# Design review: a nanobody against a methylamine utilization protein

The target, a methylamine utilization protein from Alphaproteobacteria: MCIAIVSGLIAGSAWAAGPYAISQKNREFQPGQIAINRGEALRFVNDDGELLHHAYLASPTFQFDSGDQKPGSSFTVAFPTSGTFTVRCAIHPKMKLLVKVN

The starting binder, a 122-residue nanobody: QVQLVESGGALVQPGGSLRLSCAASGFTVSSYFMRWYRQAPGKEREWVATILRRPDATAYEDSVKGRFTISRDDARNTVYLQMNSLKPEDTAVYYCAKDASSSGYSTKPDSWGQGTQVTVSS

A model of the two together, with the target as the first chain:
Amino acid sequence: MCIAIVSGLIAGSAWAAGPYAISQKNREFQPGQIAINRGEALRFVNDDGELLHHAYLASPTFQFDSGDQKPGSSFTVAFPTSGTFTVRCAIHPKMKLLVKVN
Amino acid sequence: QVQLVESGGALVQPGGSLRLSCAASGFTVSSYFMRWYRQAPGKEREWVATILRRPDATAYEDSVKGRFTISRDDARNTVYLQMNSLKPEDTAVYYCAKDASSSGYSTKPDSWGQGTQVTVSS
């Protein structure tokens, strides 16, 4: 479960519209794609017990760089601009996450 | 005190190449997102390229992608813009810029160099 709901009718508790969790495990982002609204955040959690990860986005309109992420650590980033973005890992080049921001 | 000094601008024929340098002092270039902008006569300054904190994490404006390469030399605290296959449309003053924050998020630049002129004419 990687998504928190803002106005939770059924959940009845969560106040977070996020951050939505993205697990970095088995050299993958999990989920591999997600849709969020402008201004919402993703929380990247390194769930690979022995590996470093390094989430980054180098798009024309918005950029971020988590630095090296030790096992068990997390990094949270808000997406301020609508569009479609590909987040990558600087250590594991085949890892990618597609983020659609409405 | 933060300073950025661009150099390497010149007059060049179409199809030519230039390498611009941005020597930085007062901060460590690898700790910030560093950017190149350009301003053609009568136009607003426009973004060209960005290098993140890792040297292989780069982004480019569409019209220069594949022709321009941003890079840096951390030992010299210097950012570069390699410009190949130059076109008359690339004629502009080129500016080096430093993002305001080292937090790993993009921010508006807070420091600029004086610029270096690139002229591409036949």

The site centres on the target's strand residues Y56 to A58 and Q63 to D65, with neighbouring loops and the strand carrying V77 and A78. The binder's CDR1 meets Q63 to D65, its CDR2 reaches from D65 across to H54 and A90, and its CDR3 forms backbone hydrogen bonds with Q63 and D65. Numbering is sequential along each chain and follows no antibody scheme.

All structures and outcomes here are computed, not measured. Each candidate is built on the working design, the best one so far, and compared with it.

## 1. L to R at position 52

In CDR2, binder L52 rests against target A58 and Q63. With arginine in place, the binder is predicted to underperform the starting design by a wide margin. No reliable bound arrangement emerges, possibly because a long, charged side chain cannot settle into a space that suits leucine. L52 stays.

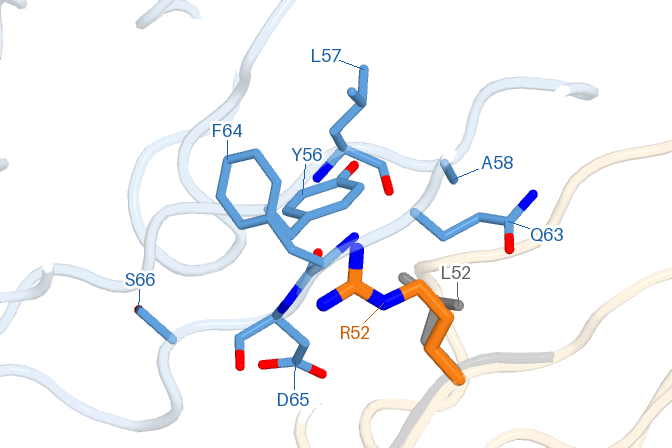
L to R at position 52, overlaid on the earlier pose, with the old side chain gray, the new one orange, and target Y56 to A58 and Q63 to S66 blue. Only one of the repeated predictions is pictured each time, with dashes for its possible hydrogen bonds; the description keeps to bonds found in a majority of the models.

## 2. R to Y at position 53 and S to G at position 106

Binder R53 engages target D65 through packing, a salt bridge and hydrogen bonds involving each residue's backbone. In CDR3, S106 lies against target Q63 and bonds to its backbone through both main chain and side chain. Relative to the working design, the pair is predicted to bind better, and both mutations carry forward.

Y53 gives up the salt bridge and the bond to D65's backbone, but keeps its packing and its own backbone bond. G106 retains only the main-chain bond to Q63, while binder Y105 gains contact with target F75. Tyrosine may offer a better packing surface, or glycine may let CDR3 settle closer, but neither can be credited alone.

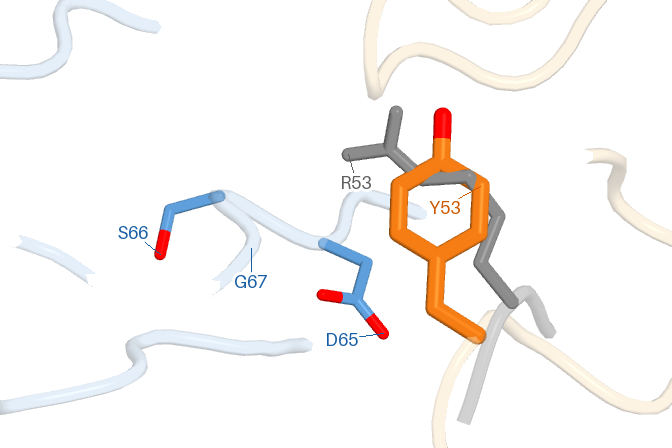
R to Y at position 53, beside target D65, S66 and G67.

## 3. F to R at position 33

Binder F33, in CDR1, lies across target Q63, F64 and D65. If arginine is engineered in here, the target is expected to find the binder a much looser partner. The complex cannot be placed with confidence, which suggests that a positive charge near D65 is no substitute for a flat ring against the strand. F33 is retained.

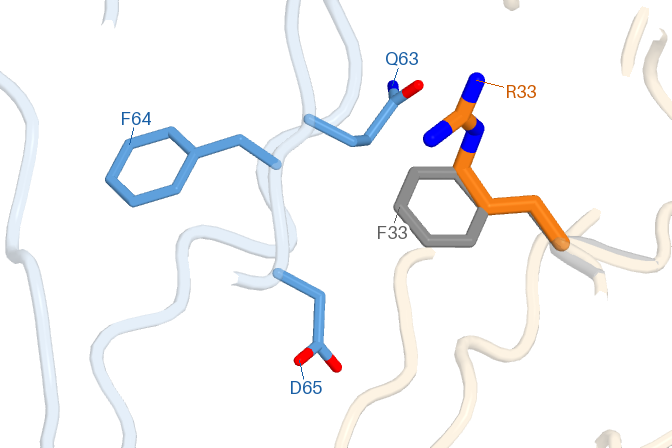
F to R at position 33, overlaid on the earlier pose with target Q63, F64 and D65.

## 4. L to V at position 52

In the working design, binder L52 now touches target Y56, A58, Q63 and D65. The predicted effect of valine on affinity is strongly detrimental, and no dependable pose results. Valine is still nonpolar, but it may be too short to bridge the two target strands, so leucine remains.

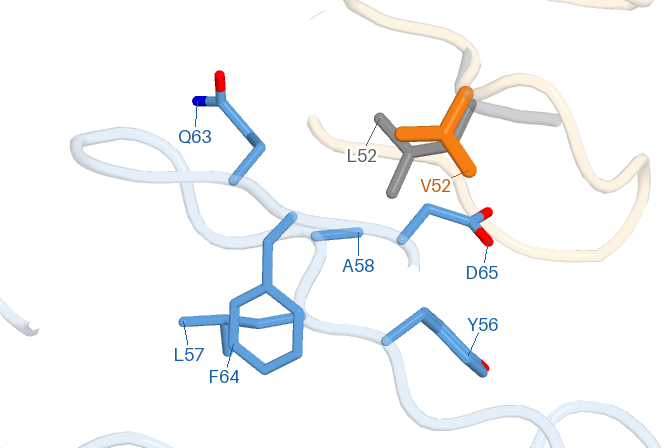
L to V at position 52, overlaid on the earlier pose with target Y56 to A58 and Q63 to D65.

## 5. L to F at position 52 and R to E at position 54

Binder L52 spans those same two strands, while R54 sits against target H54 and A90 and hydrogen-bonds to the A90 backbone. As a variant of the working design, this pair is modelled as a far weaker binder and is dropped. Its placement is unresolved. Phenylalanine could crowd the strands, and glutamate could be repelled by nearby target D68, but the two effects cannot be separated.

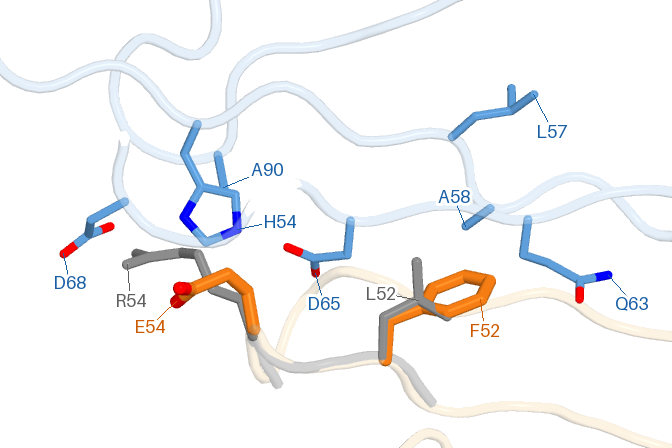
L to F at position 52 and R to E at position 54, overlaid on the earlier pose with target residues including H54, A58, D65, D68 and A90.

## 6. L to N at position 52

This mutation puts a polar amide where binder L52 meets target Y56, A58, Q63 and D65. With asparagine in place, predicted binding falls far below that of the working design, which stands. There is no trustworthy pose to inspect. Since asparagine branches much as leucine does, the loss suggests that nonpolar character matters as well as shape.

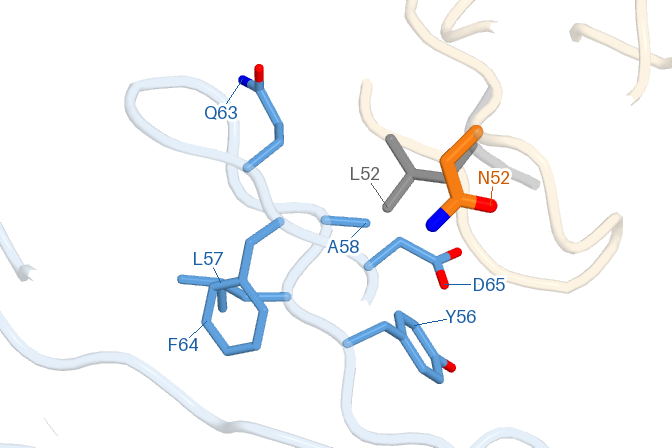
L to N at position 52, overlaid on the earlier pose with target Y56 to A58 and Q63 to D65.

## 7. Y to P at position 53

Binder Y53 leans on target D65 and hydrogen-bonds to it through the binder's backbone. Relative to the working design, the proline variant is predicted to bind far worse and is set aside. No clear binding mode appears. Proline lacks a backbone NH and restricts loop shape, so it plausibly disrupts the bond to D65.

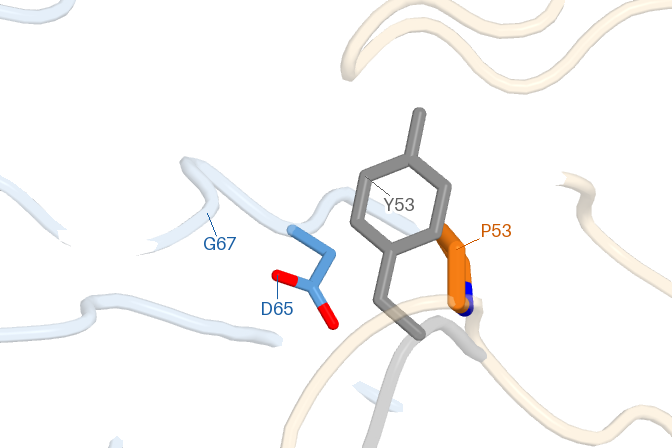
Y to P at position 53, overlaid on the earlier pose with target D65 and G67.

## 8. S to W at position 103

Binder S103, in CDR3, only grazes target F75. If tryptophan is introduced, the target is expected to find the binder a far looser partner. The model offers no convincing complex, and so no evidence of aromatic packing with F75. The large ring may be hard for this loop to accommodate, and serine stays.

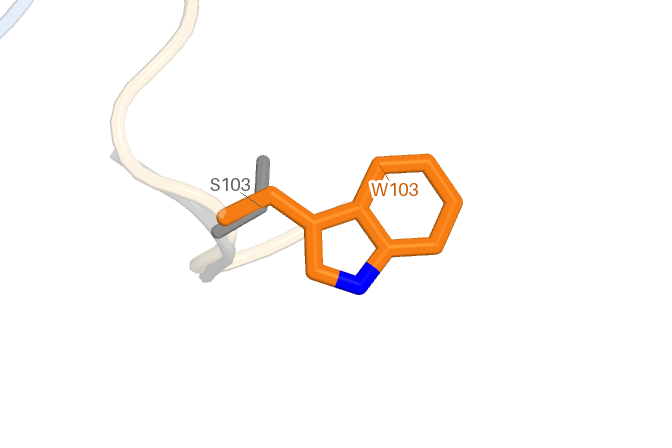
S to W at position 103, with no target residue close enough to be drawn.

## 9. Y to H at position 53

Histidine brings a smaller ring to the place where binder Y53 packs and bonds with target D65. The computed effect on affinity is severely detrimental, so Y53 is kept. The pose is uncertain, but histidine can still make a backbone bond, which points to its size or polarity as the likely difficulty.

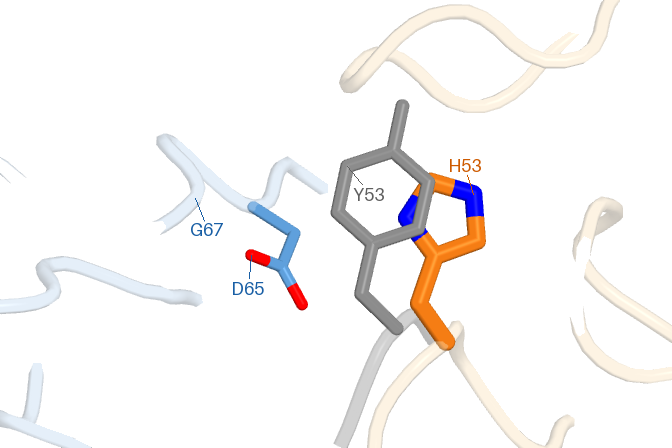
Y to H at position 53, beside target D65 and G67.

## 10. R to T at position 35

Binder R35, in CDR1, hydrogen-bonds to target Q63. As a variant of the working design, the threonine candidate is predicted to be a much stronger binder, and it becomes the new working design.

T35 itself makes no lasting contact with the target. Instead, binder framework residue W47 gains packing against target A58 and S59, and binder T50 also reaches A58. Binder L52 loses its contact with A58, R54 its bond to the target's A90 backbone, and Y105 its contact with target F75. Removing the long arginine probably lets this face of the nanobody sit closer, which appears to be worth more than the contacts surrendered.

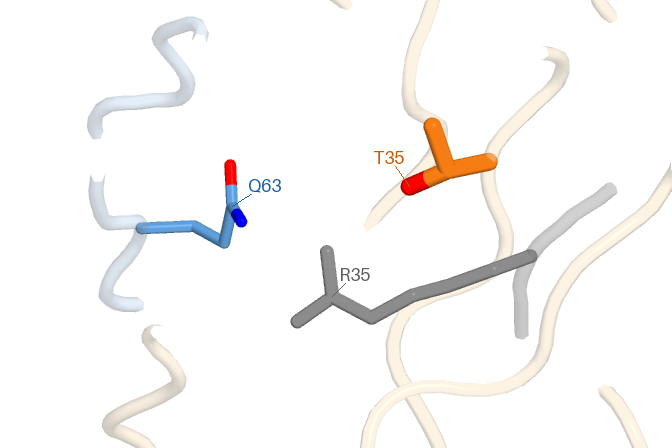
R to T at position 35, shown with target Q63.

## 11. F to S at position 33

Binder F33 still covers target Q63, F64 and D65. With serine in place, the binder is predicted to fall well short of the working design, and its position on the target is undefined. A small hydroxyl side chain presumably leaves the strand uncovered. The mutation is discarded.

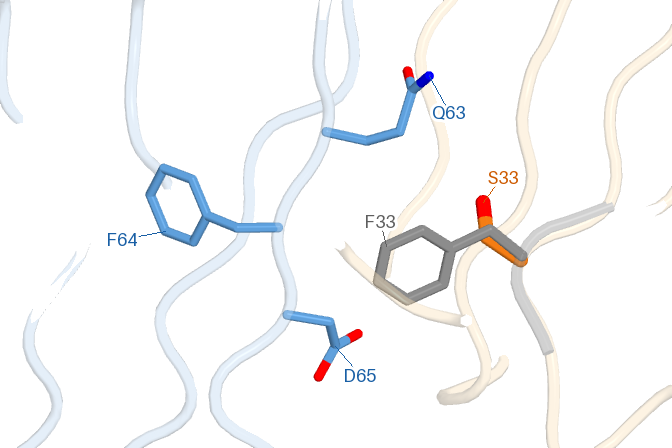
F to S at position 33, overlaid on the earlier pose with target Q63, F64 and D65.

## 12. F to N at position 33

Here an amide replaces the binder ring lying over target Q63 to D65. Relative to the working design, this candidate is expected to bind far worse and is not kept. It yields no credible pose, suggesting that the chance of polar bonds does not repay the lost packing.

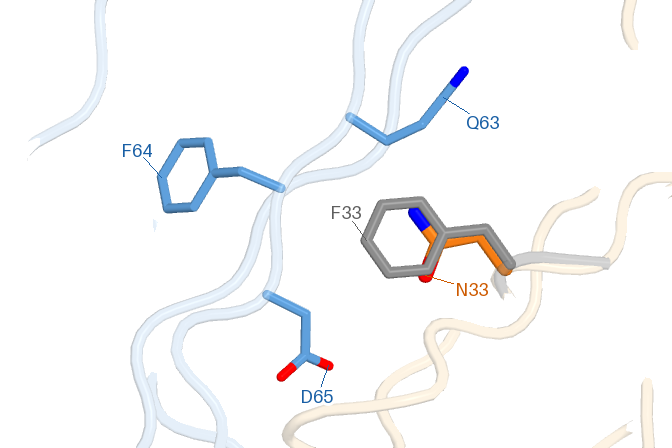
F to N at position 33, overlaid on the earlier pose with target Q63, F64 and D65.

## 13. G to H at position 106

Binder G106 pairs with target Q63, backbone to backbone. If histidine is built in, the binder is predicted to become a much looser partner, so glycine remains. No well-defined complex is found. Both serine and glycine support the backbone bond, so the likely issue is room for a bulky side chain.

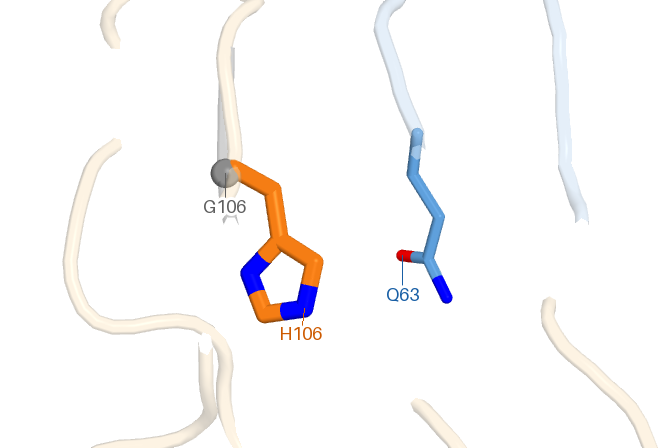
G to H at position 106, beside target Q63.

## 14. Y to L at position 53

Leucine supplies an aliphatic side chain where binder Y53 has its packing and backbone bond with target D65. The expected effect on affinity is strongly detrimental, and tyrosine is retained. L53 keeps both interactions with D65, so the contacts do not explain the loss.

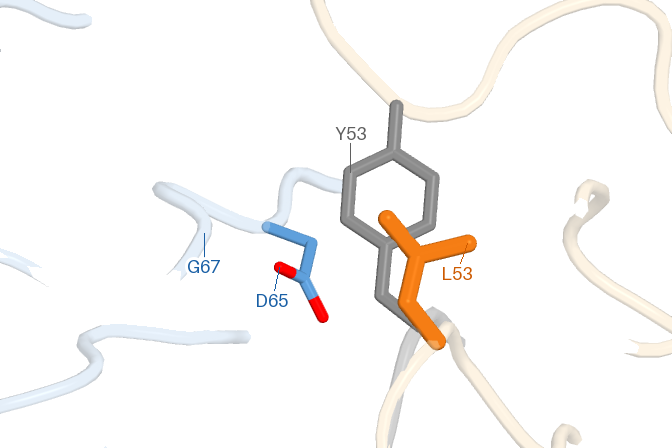
Y to L at position 53, beside target D65 and G67.

## 15. F to H at position 33

This mutation exchanges the binder's phenyl ring over target Q63, F64 and D65 for an imidazole. The variant is modelled as a far weaker binder than the working design, with no settled pose, and is rejected. Taken with arginine, serine and asparagine, histidine suggests that this position needs a broad hydrophobic surface, which a small polar ring does not provide.

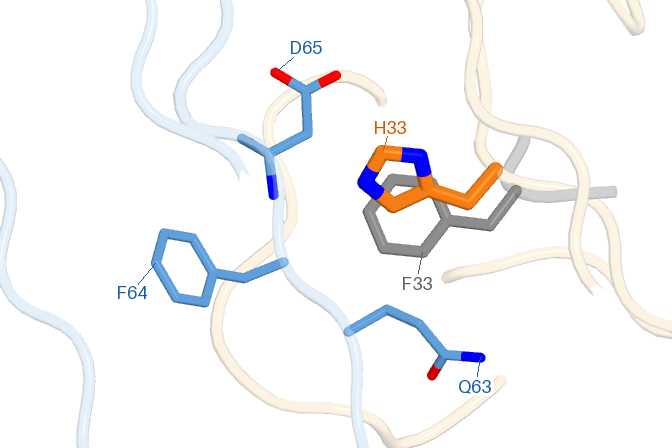
F to H at position 33, beside target Q63, F64 and D65.

## 16. Y to T at position 53 and G to L at position 104

Both binder residues hold target D65: Y53 by packing and a backbone bond, and G104, in CDR3, by a bond between main chains. With both mutations in place, the binder is predicted to underperform the working design badly, and neither carries forward.

T53 only brushes D65. L104 keeps its main-chain bond and adds packing against target F75, while binder T58 gains a backbone bond to target Y56. The weakened hold at position 53 may outweigh these gains, although a cost from L104 cannot be excluded.

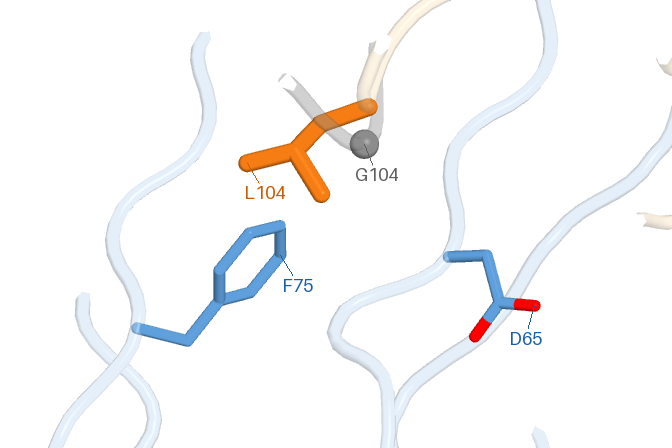
G to L at position 104, beside target D65 and F75.

## 17. L to V at position 52 and Y to T at position 105

At this stage binder L52 contacts target Y56 and D65, and binder Y105 rests on target V77. Relative to the working design, the pair is predicted to bind far worse and is dropped. No reliable complex emerges, perhaps because both CDR2 and CDR3 lose packing. Valine alone is already damaging in candidate 4, so this says little about position 105.

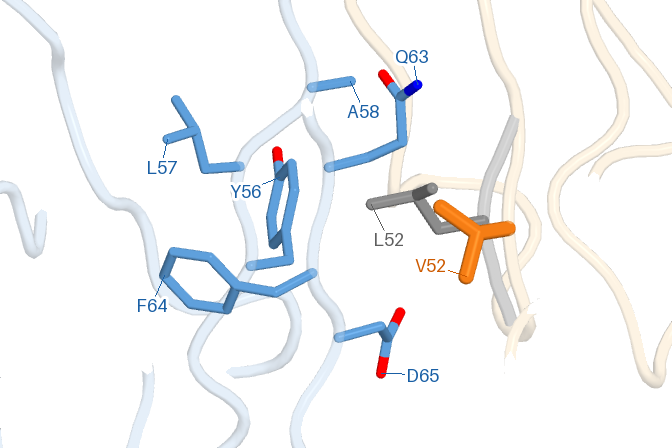
L to V at position 52, overlaid on the earlier pose with target Y56 to A58 and Q63 to D65.

## 18. R to F at position 54

Binder R54 now lies against target H54, A90 and I91, hydrogen-bonds to H54 and forms a salt bridge with target D68. If phenylalanine is engineered in, the target is expected to find the binder a far looser partner, so R54 stays. The bound geometry is uncertain. A phenyl ring can supply neither the hydrogen bond nor the charge, which probably accounts for the loss.

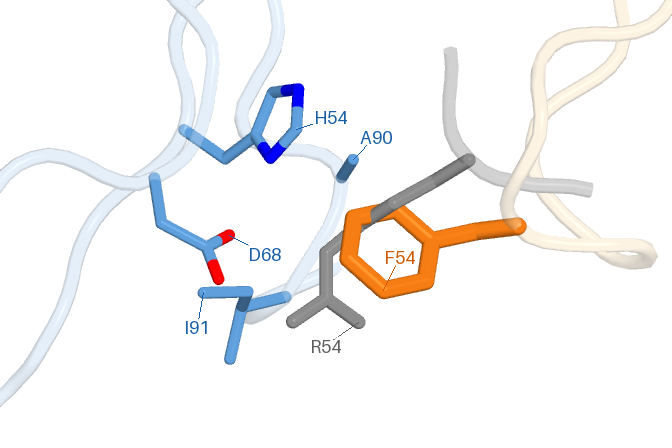
R to F at position 54, beside target H54, D68, A90 and I91.

## The resulting design and what the target favors

The best design is candidate 10, carrying R to T at position 35, R to Y at position 53 and S to G at position 106. It is predicted to bind far better than the start, although confidence in its modelled interface is only moderate.

Its sequence: QVQLVESGGALVQPGGSLRLSCAASGFTVSSYFMTWYRQAPGKEREWVATILYRPDATAYEDSVKGRFTISRDDARNTVYLQMNSLKPEDTAVYYCAKDASSSGYGTKPDSWGQGTQVTVSS

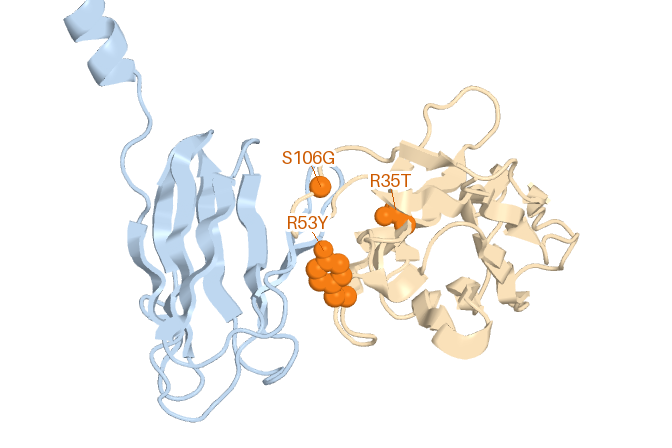
The final complex, with the target pale blue, the binder pale orange and the side chains that differ from the start as orange spheres.

The predictions favor hydrophobic cover for the target's strands: binder F33 over Q63 to D65, and binder L52 against Y56 and D65. Polar or charged replacements fare poorly at both positions, as does the shorter valine at 52. At binder position 53, tyrosine against target D65 is preferred to histidine, leucine or proline. At 54, arginine suits the patch formed by target H54, D68, A90 and I91, and phenylalanine does not.

In CDR3, the favored design uses G104 and G106 for backbone bonds to target D65 and Q63, with Y105 on target V77 and T107 on target F62. The predictions argue against bulky rings at binder positions 103 and 106. They also prefer a short threonine to arginine at 35, apparently because it lets binder W47 and T50 close in around target A58, even at the price of a hydrogen bond.